# A nanobody against an ArnR1-like winged helix-turn-helix protein

The target was an ArnR1-like winged helix-turn-helix domain-containing protein from Thermococcaceae.

Target sequence: MRRSKVEIIADILRSTNGTGATKTQIVYRANLNFKLATGYIRYLLKKGYLVEVVENNRRVYKATDKGQAFLREFFTIARELDDILSIENAV

Starting nanobody (both chains numbered sequentially): QVQLVESGGGLVQAGGSLRLSCAASGFTFSTSNMHWYRQAPGKEREWVAAIFAVDNYTHYADSVKGRFTISRDNAKNTVYLQMNSLKPEDTAVYYCNVLDLDDPNWDVQYWGQGTQVTVSA

Folding the sequences together gives this model.
């Protein structure tokens, strides 16, 4: 099943939790390919959801405060939708 | 060609202030995200702050939050770092850095030569 763009963005941002993630780690953790990850990372950098840093001679991406706020809102909405869908399925 | 030239470093007593400048050329400054990094003797280069082209959004390392302020002047193609309440631990060479997101090779970073900041006890 194909994820929506919003779900992919959330997965990328989650993949950087803690110490951040390299592009290769984002590809693996968010179940992407390199072409798709490159495009999303560029977008998230432009929007201020990610920041690039250099750690131990590696390029690492970290979620900004803006990116973390997006994650909180995403999961809030997702939880409310699950509650609605669970009510419908319980019938 | 991308060029970044830092200035404004110097010797300052603890508790003092300095303002660093980074003059930029060779790329579209107004659409680029600008960063400050620093490297203390015997340590790895560490990220300090970023200012994004979109809405001038800023982000800071925890070690400098509340003390440092990054800003930009698109008319002068210059990014600034206002450093207040300086500590000896802030002693480092400070570098500006750009990730030019309008370039197809956007993930290639460019660095300045650095400017020395020394904070005495």
């Amino acid at each position: 099943m194909r994820r929506s763009k919003v779900e992919i963005i959330a997965d990328i941002l989650r993949s950087t939790n803690g110490t951040g993630a390299t592009k290769t780690q984002i590809v693996y953790r968010a179940n992407l390919n390199f072409k798709l990850a490159t495009g999303y990372i560029r977008y998230l950098l432009k929007k201020g959801y990610l920041v690039e840093v250099v750690e131990n001679n590696r390029r690492v991406y970290k979620a900004t405060d803006k990116g973390q706020a997006f994650l909180r809102e995403f999961f809030t909405i997702a939880r409310e939708l699950d509650d609605i869908l669970s009510i419908e399925n319980a019938v | 060609q991308v060029q970044l030239v830092e200035s404004g470093g110097g010797l300052v007593q603890a508790g003092g202030s300095l303002r660093l400048s980074c003059a930029a050329s060779g790329f579209t400054f107004s659409t680029s995200n600008m960063h400050w990094y620093r490297q203390a003797p015997g340590k790895e280069r560490e990220w300090v702050a970023a200012i994004f082209a979109v809405d001038n959004y800023t982000h800071y390392a925890d070690s400098v939050k509340g003390r440092f302020t990054i800003s930009r002047d698109n008319a002068k193609n210059t990014v600034y770092l206002q450093m207040n309440s300086l500590k000896p631990e802030d002693t480092a060479v400070y570098y500006c850095n750009v990730l030019d997101l309008d370039d197809p090779n956007w993930d290639v970073q460019y660095w300045g030569q650095g400017t020395q900041v020394t904070v005495s006890a």

All structures and binding effects described here were predicted by computation, and none was measured.

## CDR3 and the edge of CDR2

The first variant combined S32A, W106F and D107N. Binder S32 had no lasting contact, W106 lay against target T38, R42 and L45, and the backbone of D107 hydrogen-bonded to target R59. The variant was predicted to improve binding and became the parent sequence. F106 kept the tryptophan's contacts, added target I41 and made its own backbone bond to R59. N107 only grazed R59, A32 stayed uninvolved, and binder D102 lost its salt bridge to target K46. A snug ring at 106 may have helped, but no replacement was tested alone.

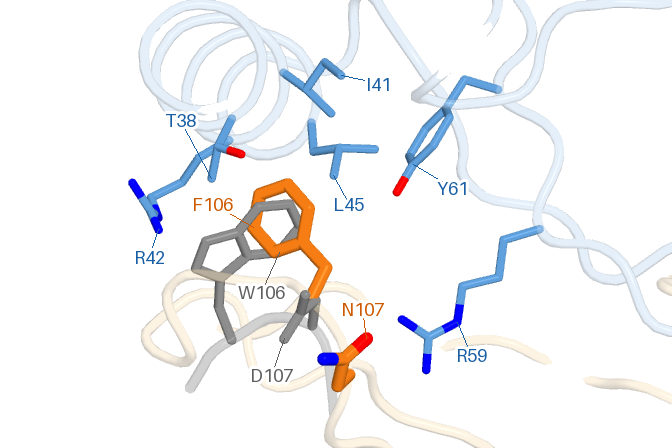
W106F and D107N near target I41, R42, L45 and R59, with old side chains gray, new ones orange and target residues blue. In every panel, a dashed line is a polar contact in that particular model; the text follows the consensus of the predictions, so the two can differ.

V54T replaced a CDR2 valine that rested on target K47. Predicted binding was essentially unchanged, and the parent sequence stayed. The threonine hydrogen-bonded to the backbone of target K46, apparently an even trade for the lost packing.

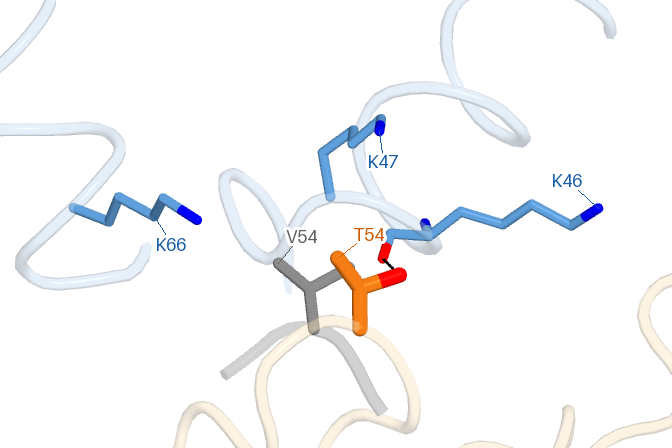
V54T beside target K46 and K47.

F106Q, N107D and Q109Y changed the ring on the target's R42 helix and two residues that only brushed the target around R59. This variant was expected to be a weaker binder and was dropped. Y109 hydrogen-bonded to target E52 and packed against E52 and R59, but Q106 hardly reached R42, and binder Y37 lost contact with target V54. Losing the ring probably outweighed the tyrosine's gains.

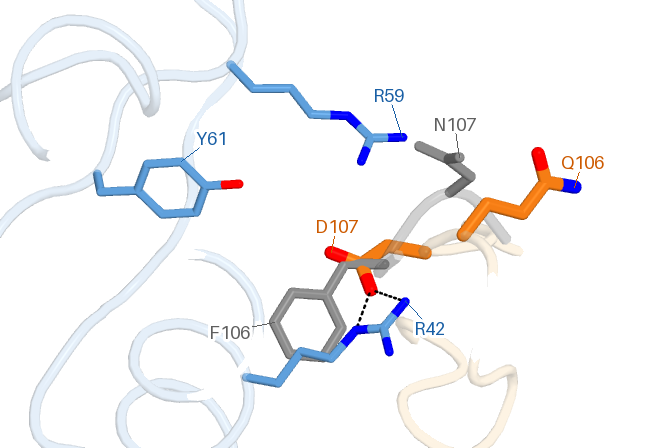
F106Q and N107D near target R42, R59 and Y61.

## The CDR2 face and neighbouring loops

N33I, F52R and Y57F came next. Binder N33 hydrogen-bonded to the backbone of target L45, and F52 covered target L45, G48, L50, V51 and T64. Y57 lay on target T64 and K66 and bonded to the backbone of D65 and K66. The combination was predicted to impair binding severely and was discarded. No reliable pose emerged, though removing two hydrogen-bonding groups and putting a charge on a largely nonpolar patch could each have contributed.

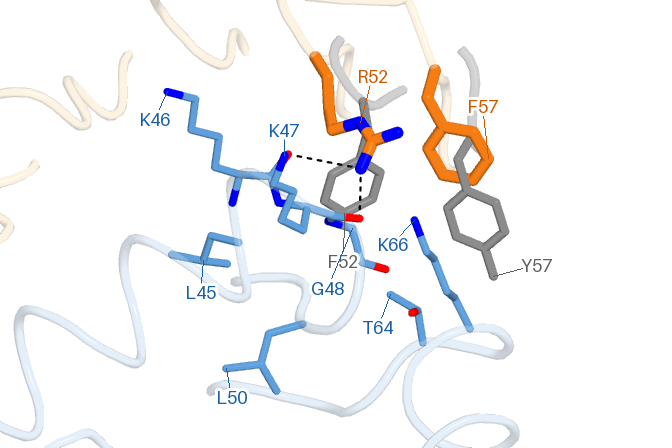
F52R and Y57F near target L45, G48, L50, T64 and K66.

A50G, D102S and P104V altered residues with little contact: A50 grazed target V51, P104 grazed target T38 and R42, and D102 had no stable partner. Affinity was expected to fall sharply, so the parent sequence remained. The complex could not be modelled with confidence, and the old contacts did not explain the loss. The proline may have supported the shape of CDR3.

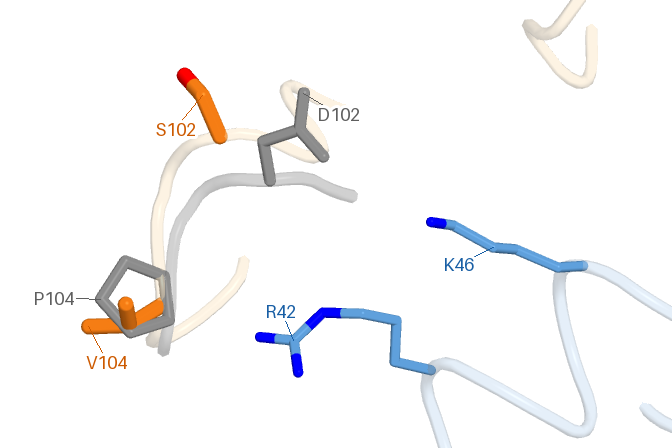
P104V and D102S near target R42 and K46.

Another variant carried H59Q, L101R and F106M. Binder H59 sat on target V51 and T64, L101 lay against target L45 and K46 with a backbone bond to R42, and F106 covered the same helix. These replacements were predicted to impair binding and were not kept. The pose was uncertain, but an arginine beside R42 and K46 might have been repelled, and methionine lacked the ring's flat surface.

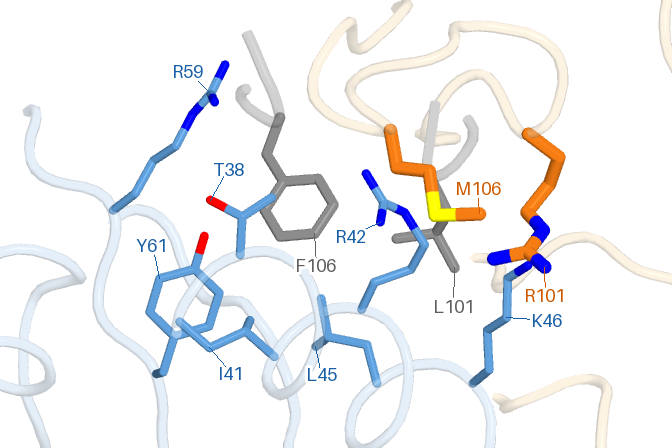
F106M and L101R near target I41, R42, L45 and K46.

H35Y, H59K and F106Q changed a histidine at the fringe of target V51 and E52, the histidine on target V51 and T64, and the ring on the helix. A much weaker binder was expected, and the variant was set aside. It gave no dependable pose. The lost ring was again a suspect, although either histidine replacement could have added to the damage.

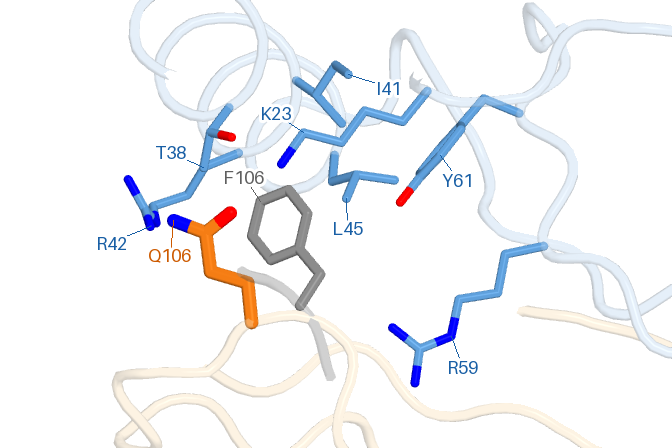
F106Q near target T38, I41, R42 and L45.

## CDR3 between target E52 and the helix

L99N alone replaced a leucine that packed against target E52. It was expected to enhance affinity and entered the parent sequence. N99 hydrogen-bonded to E52, and binder Q109 settled against target R59. An amide probably suited the charged carboxylate better than a hydrocarbon of similar size.

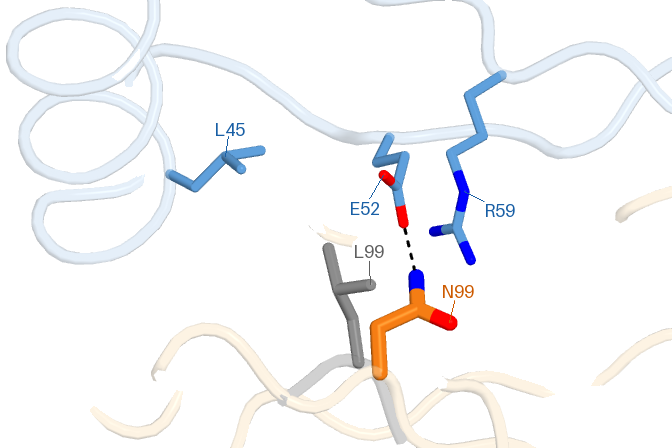
L99N near target L45, E52 and R59.

Y57G and F106I were tried together. Y57 held the target's T64 to K66 stretch, while F106 touched target T38, I41 and R42 and bonded through its backbone to R59. The pair was predicted to impair binding greatly and was dropped. With no trustworthy pose, the cause remained open, but aromatic surface had been removed from two separate parts of the interface.

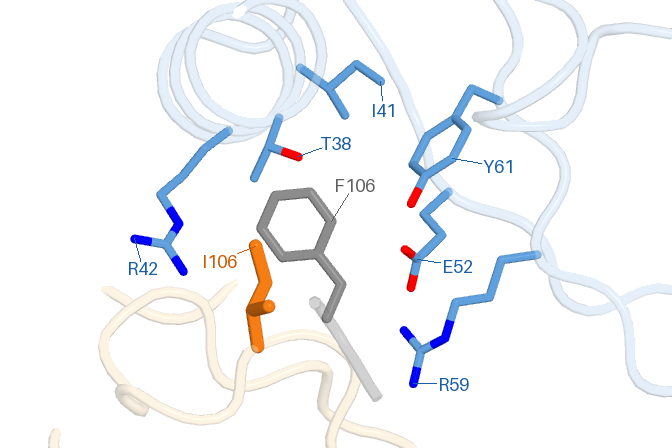
F106I near target T38, I41, R42 and R59.

D102E lengthened a side chain that only skimmed target K46, and F106W restored the starting residue against target T38, I41 and R42. This variant was expected to be a stronger binder and became the parent sequence. E102 formed salt bridges with target R42 and K46, W106 extended the packing to L45, and binder Q109 reached target V54. Longer reach and a broader ring were both plausible benefits. Since swaps in both directions at 106 had accompanied predicted gains, neither ring was shown to be superior.

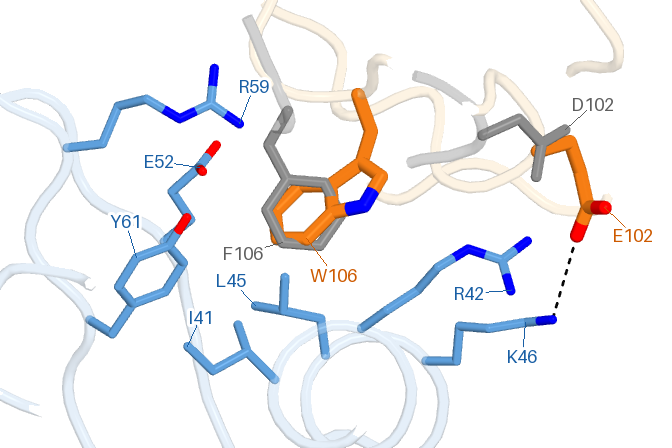
F106W and D102E near target I41, R42, L45 and K46.

## The aromatic contacts and the end of CDR3

F52V shrank the binder residue spanning target L45, G48, L50, V51 and T64. On its own it was predicted to reduce affinity drastically, and F52 was retained. Valine touched only G48, and a new salt bridge from binder D55 to target K66 did not compensate. Hydrophobic character alone seemed insufficient without the size to cover the patch.

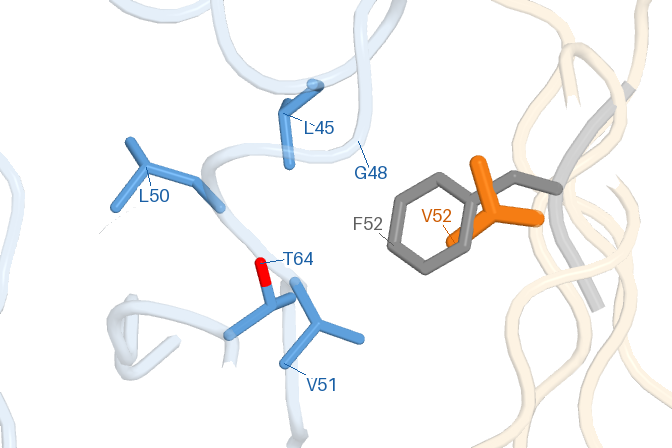
F52V near target L45, G48, L50, V51 and T64.

N107G and V108G removed two adjacent CDR3 side chains. In this parent sequence N107 made a backbone bond to target R59, which V108 barely met. The pair was predicted to improve binding and was carried forward. G107 had no persistent contact, G108 only grazed target E52 and R59, and binder Q109 left target V54. The contacts did not explain the gain, though glycines might have let the loop adopt a less strained shape.

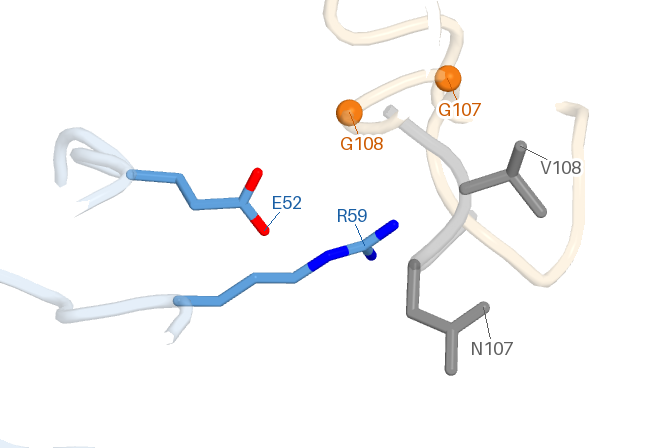
N107G and V108G near target E52 and R59.

Y57Q was paired with E102D. Y57 lay on target T64 and K66 and bonded to the K66 backbone, whereas E102 by now only brushed target R42. The variant was expected to be a far weaker binder and was not kept. Q57 touched target G48 instead, binder F52 lost target T64, and D102 barely reached target K46. W106 regained a backbone bond to target R59, but the loosened CDR2 contacts probably mattered more.

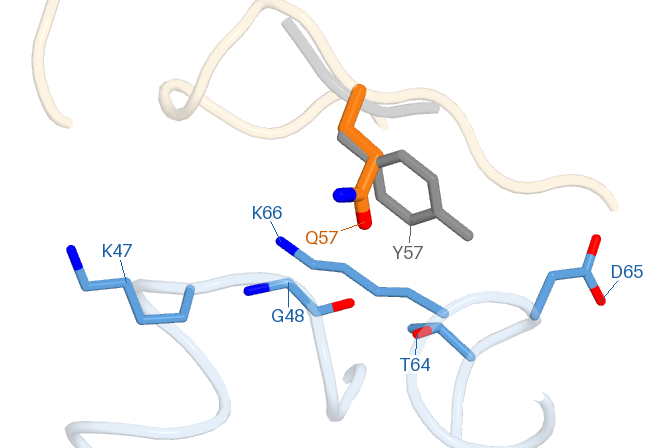
Y57Q near target G48, T64 and K66.

W106Y changed only the ring lying on target I41, R42, L45 and Y61. It was predicted to impair binding, so tryptophan stayed. Y106 made no lasting contact. Because phenylalanine had packed here in earlier designs, smaller size seemed an incomplete explanation; the hydroxyl may have fitted poorly, or the glycine-containing loop may have needed the larger ring.

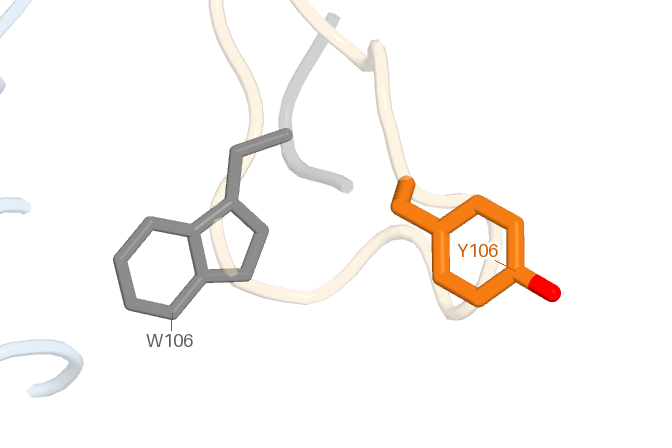
W106Y in the binder's CDR3.

## CDR2 and the target's K47 to K66 surface

Y57G and D103L replaced the tyrosine on target T64 and K66 and an aspartate at the edge of target R42. A large reduction in affinity was expected, and the variant was discarded. Neither new residue held a contact, and binder W106 lost target L45, although binder D55 formed a salt bridge with K66. The missing tyrosine was the likelier cause, but D103L was not tested separately.

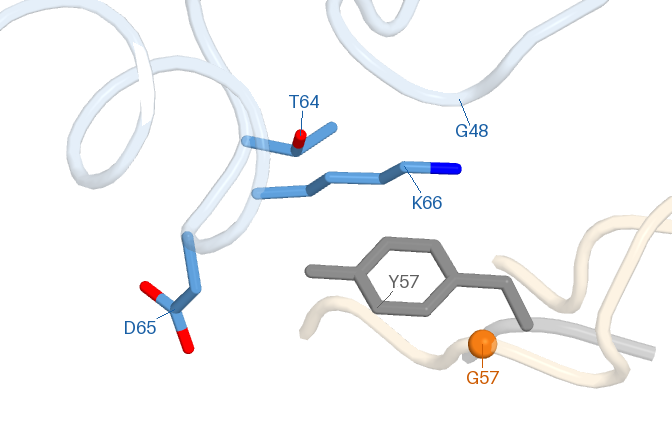
Y57G near target G48, T64, D65 and K66.

A50S and V54P altered an alanine that grazed target V51 and the valine on target K47. They were predicted to impair binding heavily and were not adopted. No convincing pose was found. Since threonine had been tolerated at 54, proline may have distorted the CDR2 backbone, though the serine could also have been responsible.

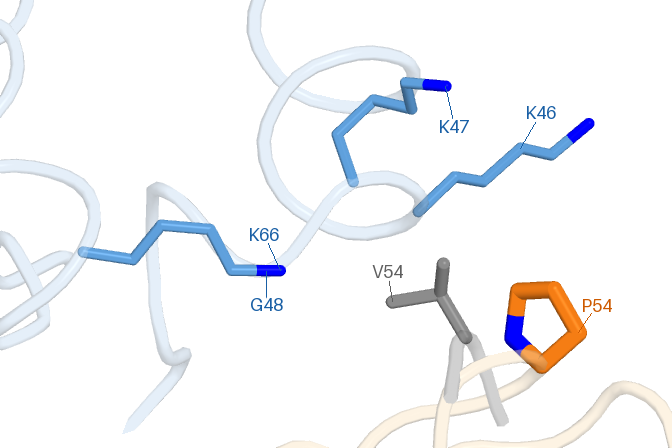
V54P near target K46, K47 and G48.

F52D, L101Y and Q109I were combined. F52 covered target G48, L50, V51 and T64, L101 lay on target L45 and K46, and Q109 scarcely met target R59. This variant was expected to be a much weaker binder, leaving the parent sequence in place. Its pose was unresolved, but a short, charged residue at 52 would have been poorly suited to covering that patch.

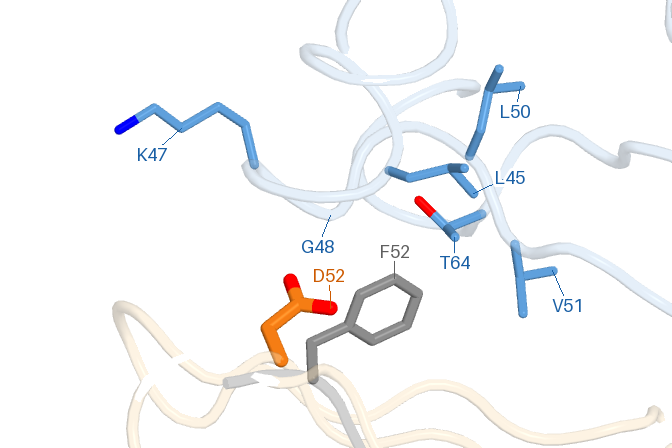
F52D near target G48, L50, V51 and T64.

D55G, Y57R and N105D changed an aspartate without a steady partner, the tyrosine on target T64 and K66, and an asparagine whose backbone bonded to target R59. Predicted affinity dropped steeply, and none was kept. The model gave no firm pose. Arginine would have replaced the ring with a positive charge beside K66, one possible cause.

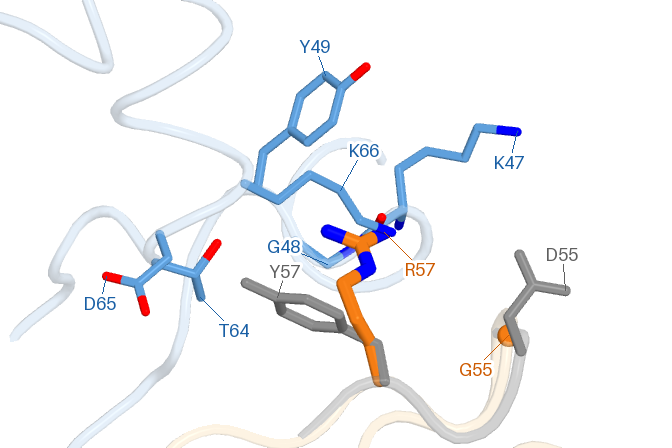
Y57R and D55G near target K47, T64, D65 and K66.

Y57P and G108L replaced that same tyrosine and a glycine lightly touching target E52 and R59. The pair was predicted to impair binding and was dropped. Neither new residue kept a contact, and binder V54 left target K47, although G107 gained a backbone bond to R59. Loss of the tyrosine's packing and hydrogen bond was again a likely contributor.

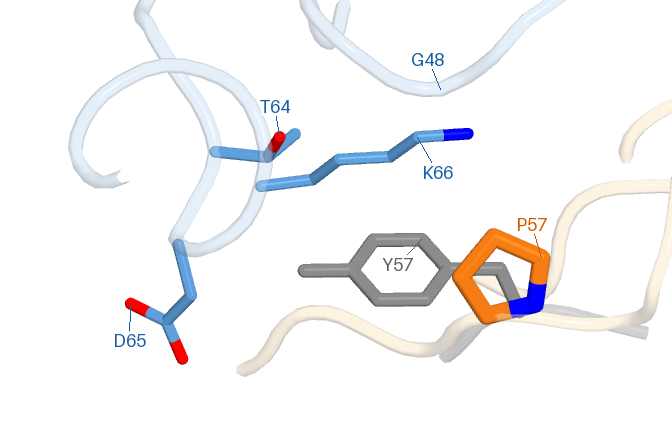
Y57P near target G48, T64, D65 and K66.

## What the target wants from a binder

The best design differed from the start by S32A, L99N, D102E, N107G and V108G, with W106 restored. It had a confidently modelled interface and was expected to be a far stronger binder.

Final sequence: QVQLVESGGGLVQAGGSLRLSCAASGFTFSTANMHWYRQAPGKEREWVAAIFAVDNYTHYADSVKGRFTISRDNAKNTVYLQMNSLKPEDTAVYYCNVNDLEDPNWGGQYWGQGTQVTVSA

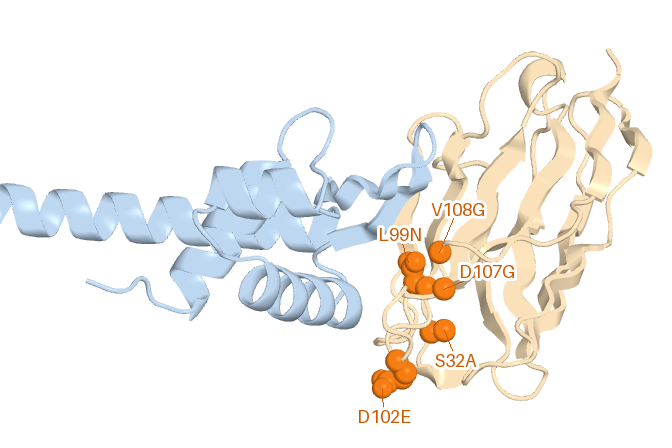
The final complex, with the target pale blue, the binder pale orange and side chains that differ from the start as orange spheres.

The predictions favored three aromatic anchors on the binder: F52 over target G48, L50, V51 and T64; Y57 against target T64 and K66; and tryptophan, or in earlier designs phenylalanine, at 106 on the helix bearing I41, R42 and L45. Single replacements supported the roles of 52 and 106, while Y57 was only changed in combinations, all predicted to bind less well.

Around these, the predictions favored a hydrogen-bonding asparagine at 99 facing target E52 and, as a pair, glycines at 107 and 108. E102 suited the basic R42 and K46, although its salt bridges did not persist. Binder N33, L101 and N105 kept hydrogen bonds to target L45, R42 and R59 respectively, while framework Y37, W47 and W111 covered the target strand from V51 to V54.

The predictions argued against small or charged residues at the anchors and against tyrosine at 106. Less certainly, they disfavored proline in CDR2 and added positive charge near the target's lysines and arginines. New polar contacts elsewhere did not make up for a lost anchor.